Scientist: A methionine, flanked by a glycine and a second methionine, sits on a strand at the site on our target, a PqqD family protein from Eubacterium.

The target sequence is: MKIKQGFILRNVAGNNVVVPVGEATIDFNGMMSLNETGAFLFEKMIEGTTKEQLIEQLMSQYEIDADTAKNDVEEFIEKVKKENLFE

The starting binder, a nanobody, is: EVQLVESGGGLVQPGGSLRLSCAASGFTFDDYLGSWVRQAPGKGLEWVAVIYEESSEADYVDSVKGRFTISRDNAKKSLYLQMNSLRAEDTAVYYCARMPISGVIFTSFDDVRGQGTLVTVSS

Colleague: Every structure and binding effect here is computed rather than measured. Numbering runs sequentially along each chain, not by an antibody scheme.

Scientist: The starting design is the current lead, and it has no reliable pose from which to read contacts. How does S108E+F109E, in its CDR3 loop, stack up?

Colleague: Behind it in predicted binding, and also without a reliable pose. Added negative charge or the lost aromatic ring could be responsible.

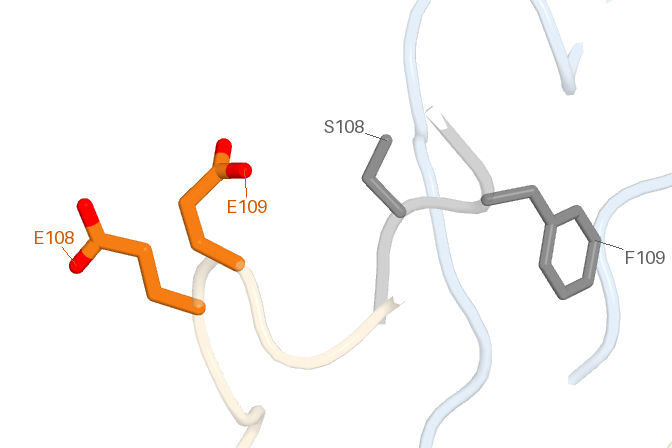
S108E+F109E is shown with the old binder overlaid on the new pose, old side chains gray and new ones orange; target residues, blue elsewhere, are too distant to draw. Dashes in these pictures mark polar contacts in a single prediction; some don't hold up in repeat predictions, and the text doesn't count them.

Scientist: Would P100S+T107L, also in CDR3, make a stronger or weaker binder?

Colleague: Weaker, by prediction. Removing proline may loosen the loop, but threonine's hydroxyl disappears too, and no dependable contacts separate the effects.

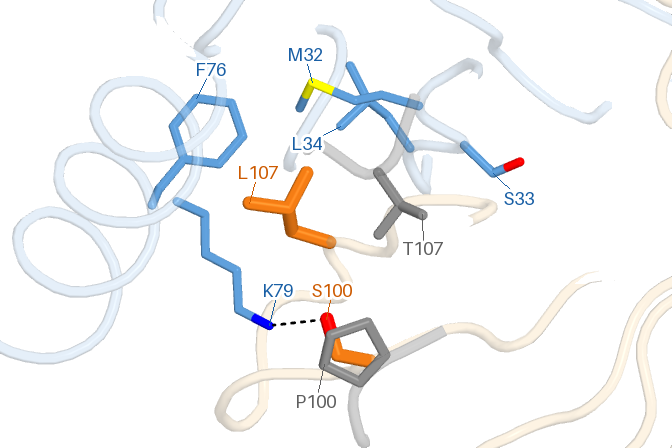
P100S+T107L is overlaid near target M32, S33, L34, F76 and K79.

Scientist: F106N in CDR3: good idea or bad for binding?

Colleague: Bad; predicted binding drops. Placement remains uncertain, though trading a ring for a small amide may remove useful hydrophobic surface.

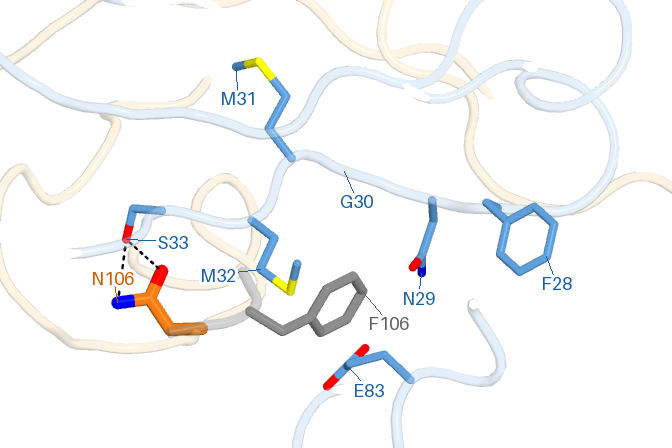
F106N appears with target F28 through S33 and E83.

Scientist: Does S108R, putting a positive charge in CDR3, gain affinity?

Colleague: No, computed affinity is about unchanged. The pose stays unresolved, and serine is kept.

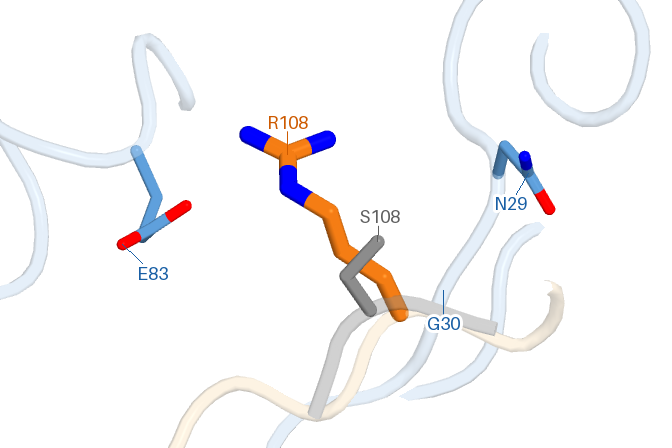
S108R appears with target N29, G30 and E83.

Scientist: S108Q+F109Y gives CDR3 an amide and a ring hydroxyl. How does it compare with the current lead?

Colleague: It falls behind in the predictions. Without a trustworthy structure or single variants, neither swap can take the blame.

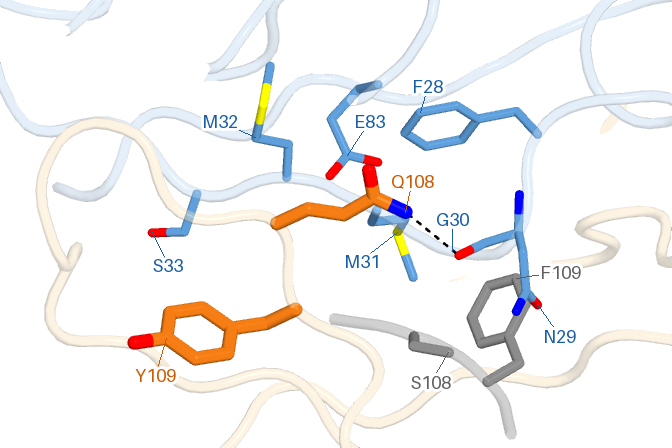
S108Q+F109Y is overlaid near target F28 through S33 and E83.

Scientist: G103A adds a methyl group at a flexible CDR3 position. Stronger or weaker?

Colleague: Neither; predicted binding is comparable. The methyl seems tolerated, but the pose is still unclear and glycine stays.

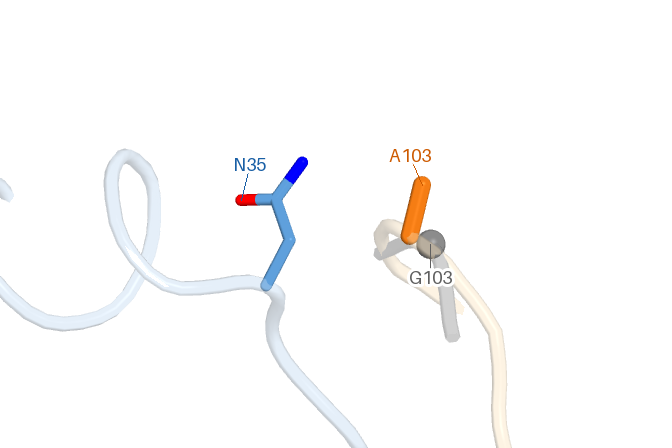
G103A appears with target N35.

Scientist: Is S35R, in the binder's CDR1, a good idea?

Colleague: No, modelled binding drops. Arginine may be too bulky there, although no reliable contacts confirm that.

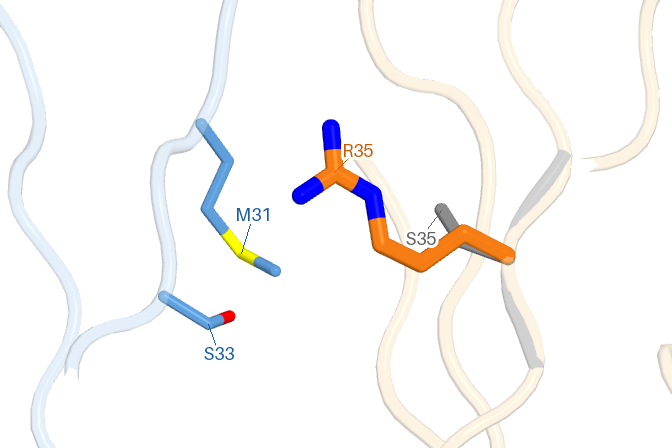
Binder swap S35R is overlaid near target M31 and S33.

Scientist: Does S35R+E57D, which also shortens an acidic CDR2 side chain, raise affinity?

Colleague: No, it reduces predicted affinity, again with no settled pose. S35R also loses alone, so it is the likelier cause.

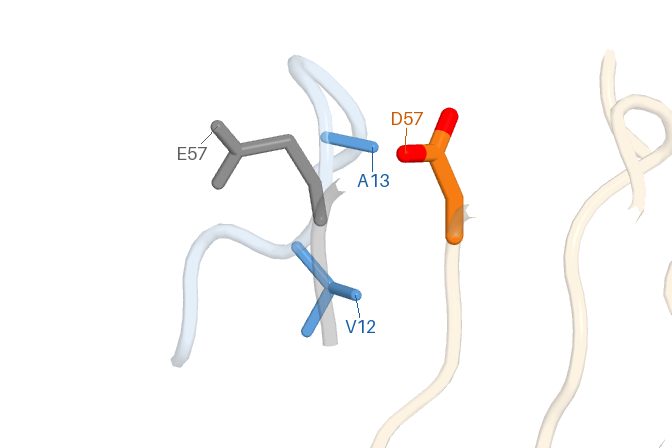
The E57D swap appears with target V12 and A13.

Scientist: Where does F109N, in CDR3, stand against the current lead?

Colleague: Behind it, as computed. Contacts remain unknown, but a small polar group may be a poor substitute for the ring.

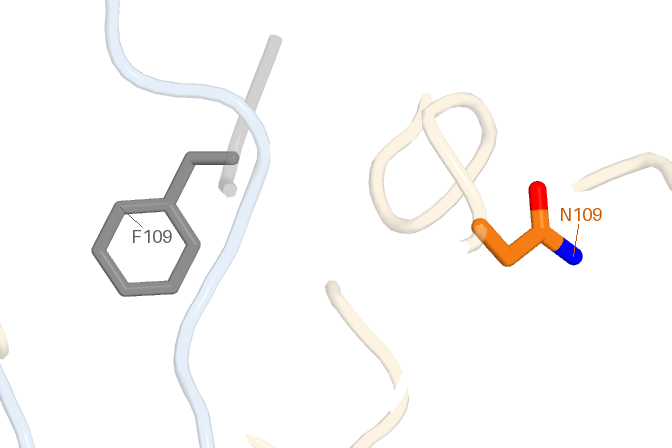
F109N is overlaid with no target residue near enough to draw.

Scientist: I105T puts a smaller, polar side chain in CDR3. Stronger or weaker?

Colleague: Neither, really. Predicted binding holds steady, with no dependable pose. Isoleucine's hydrophobic bulk seems dispensable, but threonine is not carried forward.

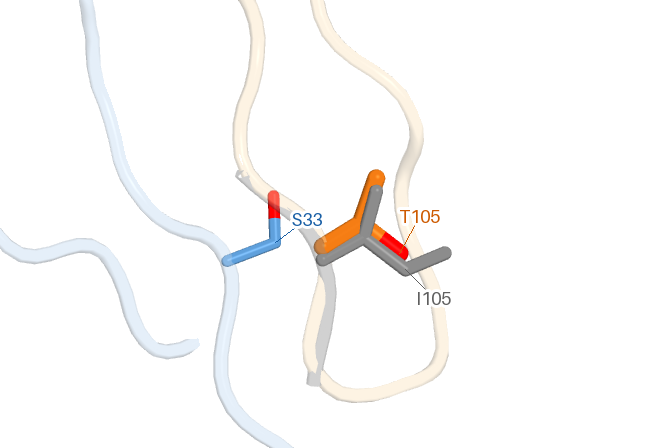
I105T appears with target S33.

Scientist: E57D+F109W pairs the shorter CDR2 acid with a larger CDR3 ring. Good idea or bad?

Colleague: Good; predicted affinity rises, and this variant becomes the current lead. A pose now emerges: binder W109 rests against target N29, G30 and M31, with a backbone hydrogen bond to N29. Binder D57 only grazes target V12 and A13. Glycine has no side chain, so target G30 plausibly leaves room for the broad indole ring, but this variant alone cannot apportion credit.

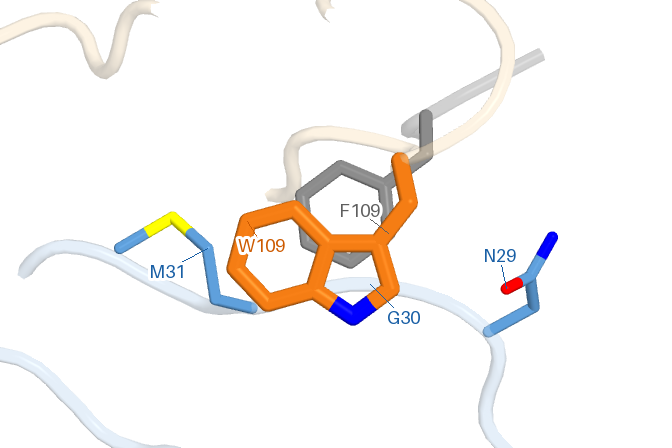
The F109W swap appears with target N29, G30 and M31.

Scientist: Binder G103 now shares a backbone hydrogen bond with target N35. Does G103R gain affinity?

Colleague: No, predicted affinity falls and the pose becomes uncertain. Alanine is tolerated in the starting design, so arginine's size or charge may be the trouble.

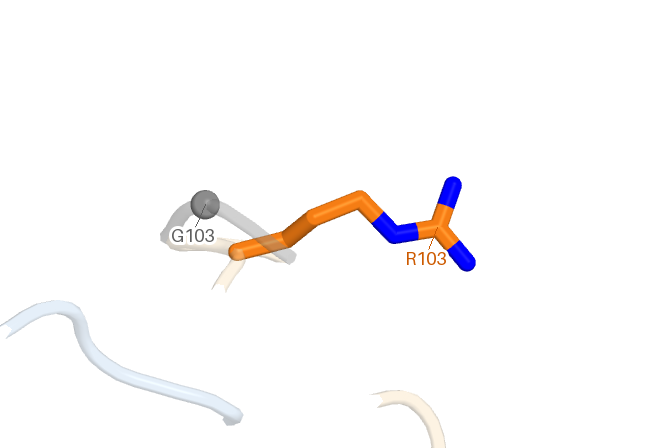
G103R appears with no target residue near enough to draw.

Scientist: D110 in CDR3 hydrogen-bonds to target N29. How does D110K stack up?

Colleague: Behind the current lead in predicted binding, with no clear placement. Lysine reverses the charge and its side chain cannot accept a hydrogen bond, which probably costs that contact.

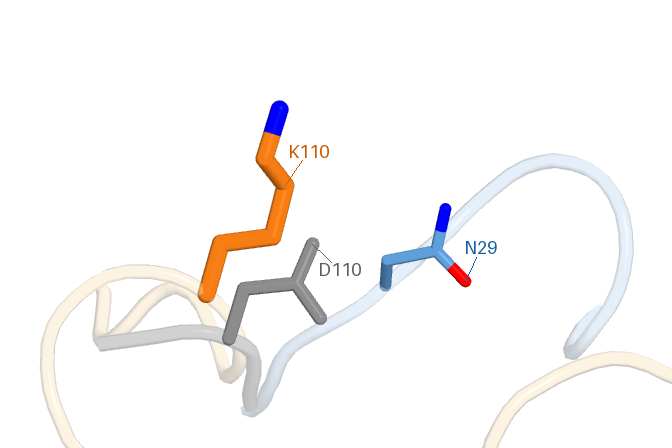
D110K appears with target N29.

Scientist: Binder I105 hydrogen-bonds to target S33 through its backbone. Would I105V be stronger or weaker?

Colleague: Stronger, as modelled, and it joins the current lead. The same bonds persist, so contacts don't explain the gain. Valine is compact and favors strand geometry, which may suit this backbone pairing.

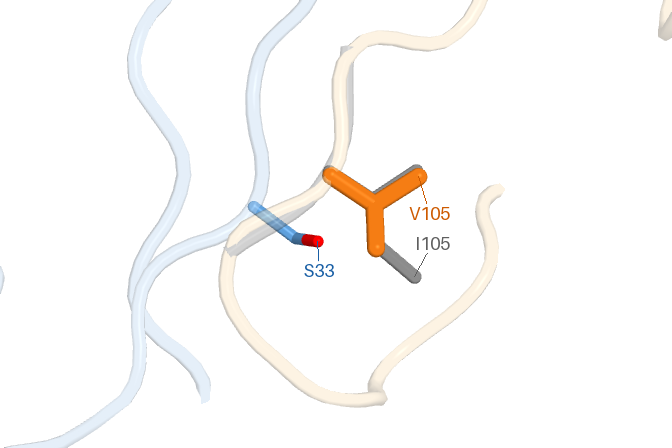
I105V appears with target S33.

Scientist: Y52 in CDR2 leans on target A13. Y52N: good idea or bad?

Colleague: Good; predicted affinity rises, and the swap is kept. Binder N52 still touches A13, and binder D57 now settles against target V12, although binder G103 loses its bond to target N35. The smaller side chain may let CDR2 sit closer.

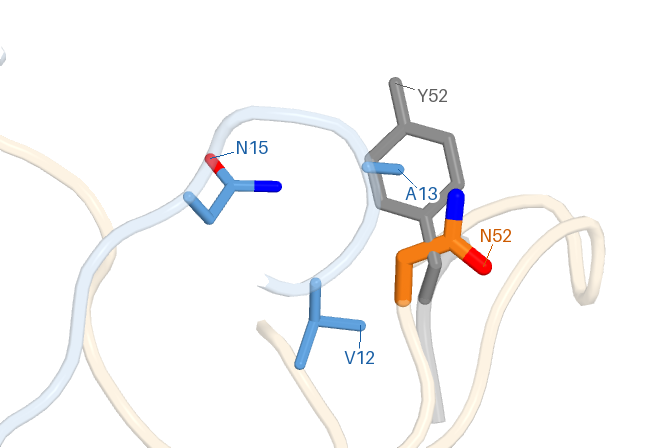
Y52N appears with target V12, A13 and N15.

Scientist: Binder W109 now covers target V19, N29, G30 and M31. Does W109F improve affinity?

Colleague: No, it sharply reduces predicted affinity. Phenylalanine keeps the backbone bond to N29 and most of the packing, but misses V19. Contacts gained by binder W47, P100 and G103 don't compensate. This isolates tryptophan's value, which likely lies in its greater reach.

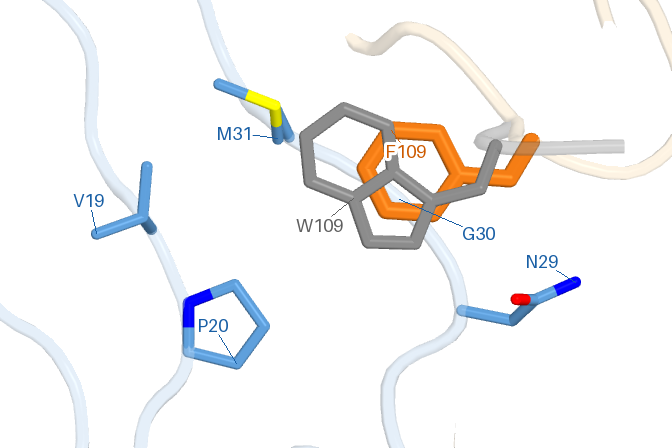
W109F appears with target V19, P20, N29, G30 and M31.

Scientist: In CDR2, D57 touches target V12 and A13 and hydrogen-bonds to A13's backbone, while D59 forms a salt bridge with target R10. How does D57Y+D59Y compare?

Colleague: Far behind the current lead in predicted binding, and without a credible pose. Tyrosines are bulky and cannot replace the salt bridge, though either swap could be responsible.

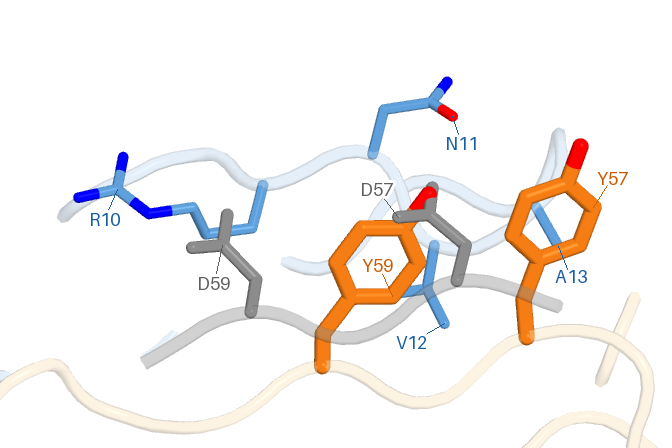
D57Y+D59Y appears with target R10, N11, V12 and A13.

Scientist: V104 in CDR3 nestles against target L34, F76 and K79. Is V104A stronger or weaker?

Colleague: Weaker, by prediction. Alanine gains a backbone bond with target S33 but keeps only the K79 packing. It is probably too short to reach the hydrophobic L34 and F76.

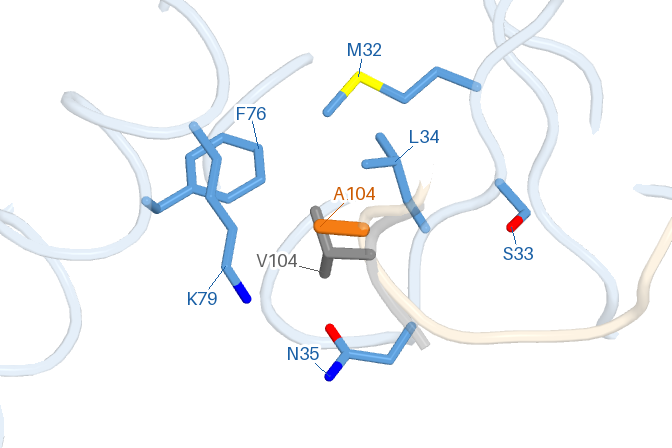
V104A appears with target M32 through N35, F76 and K79.

Scientist: D57E+W109F restores two starting residues, where the binder touches target V12 and A13, and V19 and N29 through M31. Good idea or bad?

Colleague: Bad; computed binding drops steeply. Binder E57 keeps aspartate's contacts, while F109 again misses target V19. W109F alone also loses heavily, so this says little about position 57.

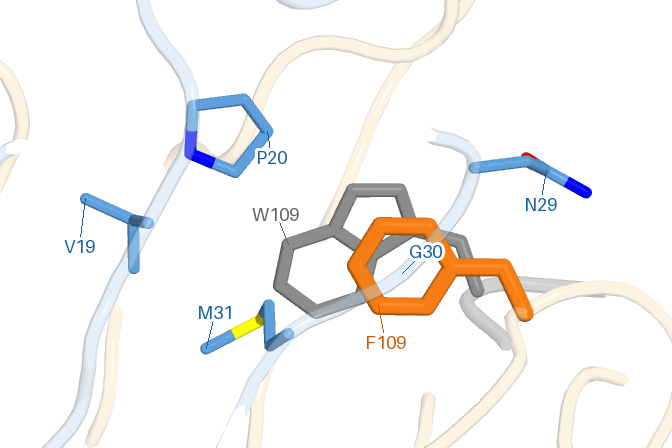
The W109F swap appears with target V19, P20, N29, G30 and M31.

Scientist: Which design is best overall?

Colleague: The one carrying Y52N+E57D+I105V+F109W. It is predicted to bind far better than the start, with moderate confidence in its interface.

Its sequence is: EVQLVESGGGLVQPGGSLRLSCAASGFTFDDYLGSWVRQAPGKGLEWVAVINEESSDADYVDSVKGRFTISRDNAKKSLYLQMNSLRAEDTAVYYCARMPISGVVFTSWDDVRGQGTLVTVSS

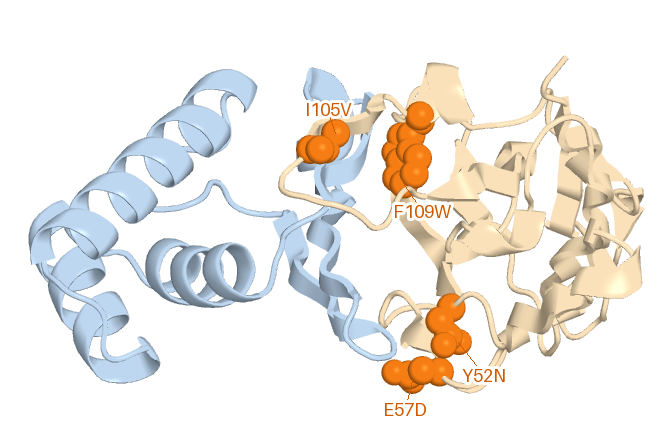
The final complex shows the target pale blue, the binder pale orange and the changed side chains as orange spheres.

Scientist: What does this target want from a binder?

Colleague: The predictions favor a CDR3 that pairs backbones with the target strand, with binder V105, T107 and W109 bonding to target S33, M31 and N29. The clearest side-chain preference is tryptophan at binder position 109, spanning target M31 and V19. They also favor valine at 104 for the hydrophobic patch, valine at 105, and aspartate at 110 for target N29. Binder F106, against target F28, G30 and E83, is worth keeping.

In CDR2, they favor asparagine over tyrosine at 52, and acids at 57 and 59 facing target A13 and R10, though those acids are only removed together. The binder swaps to avoid are smaller residues at 104 or 109, asparagine at 106, arginine at 35 or 103, lysine at 110, and paired tyrosines at 57 and 59.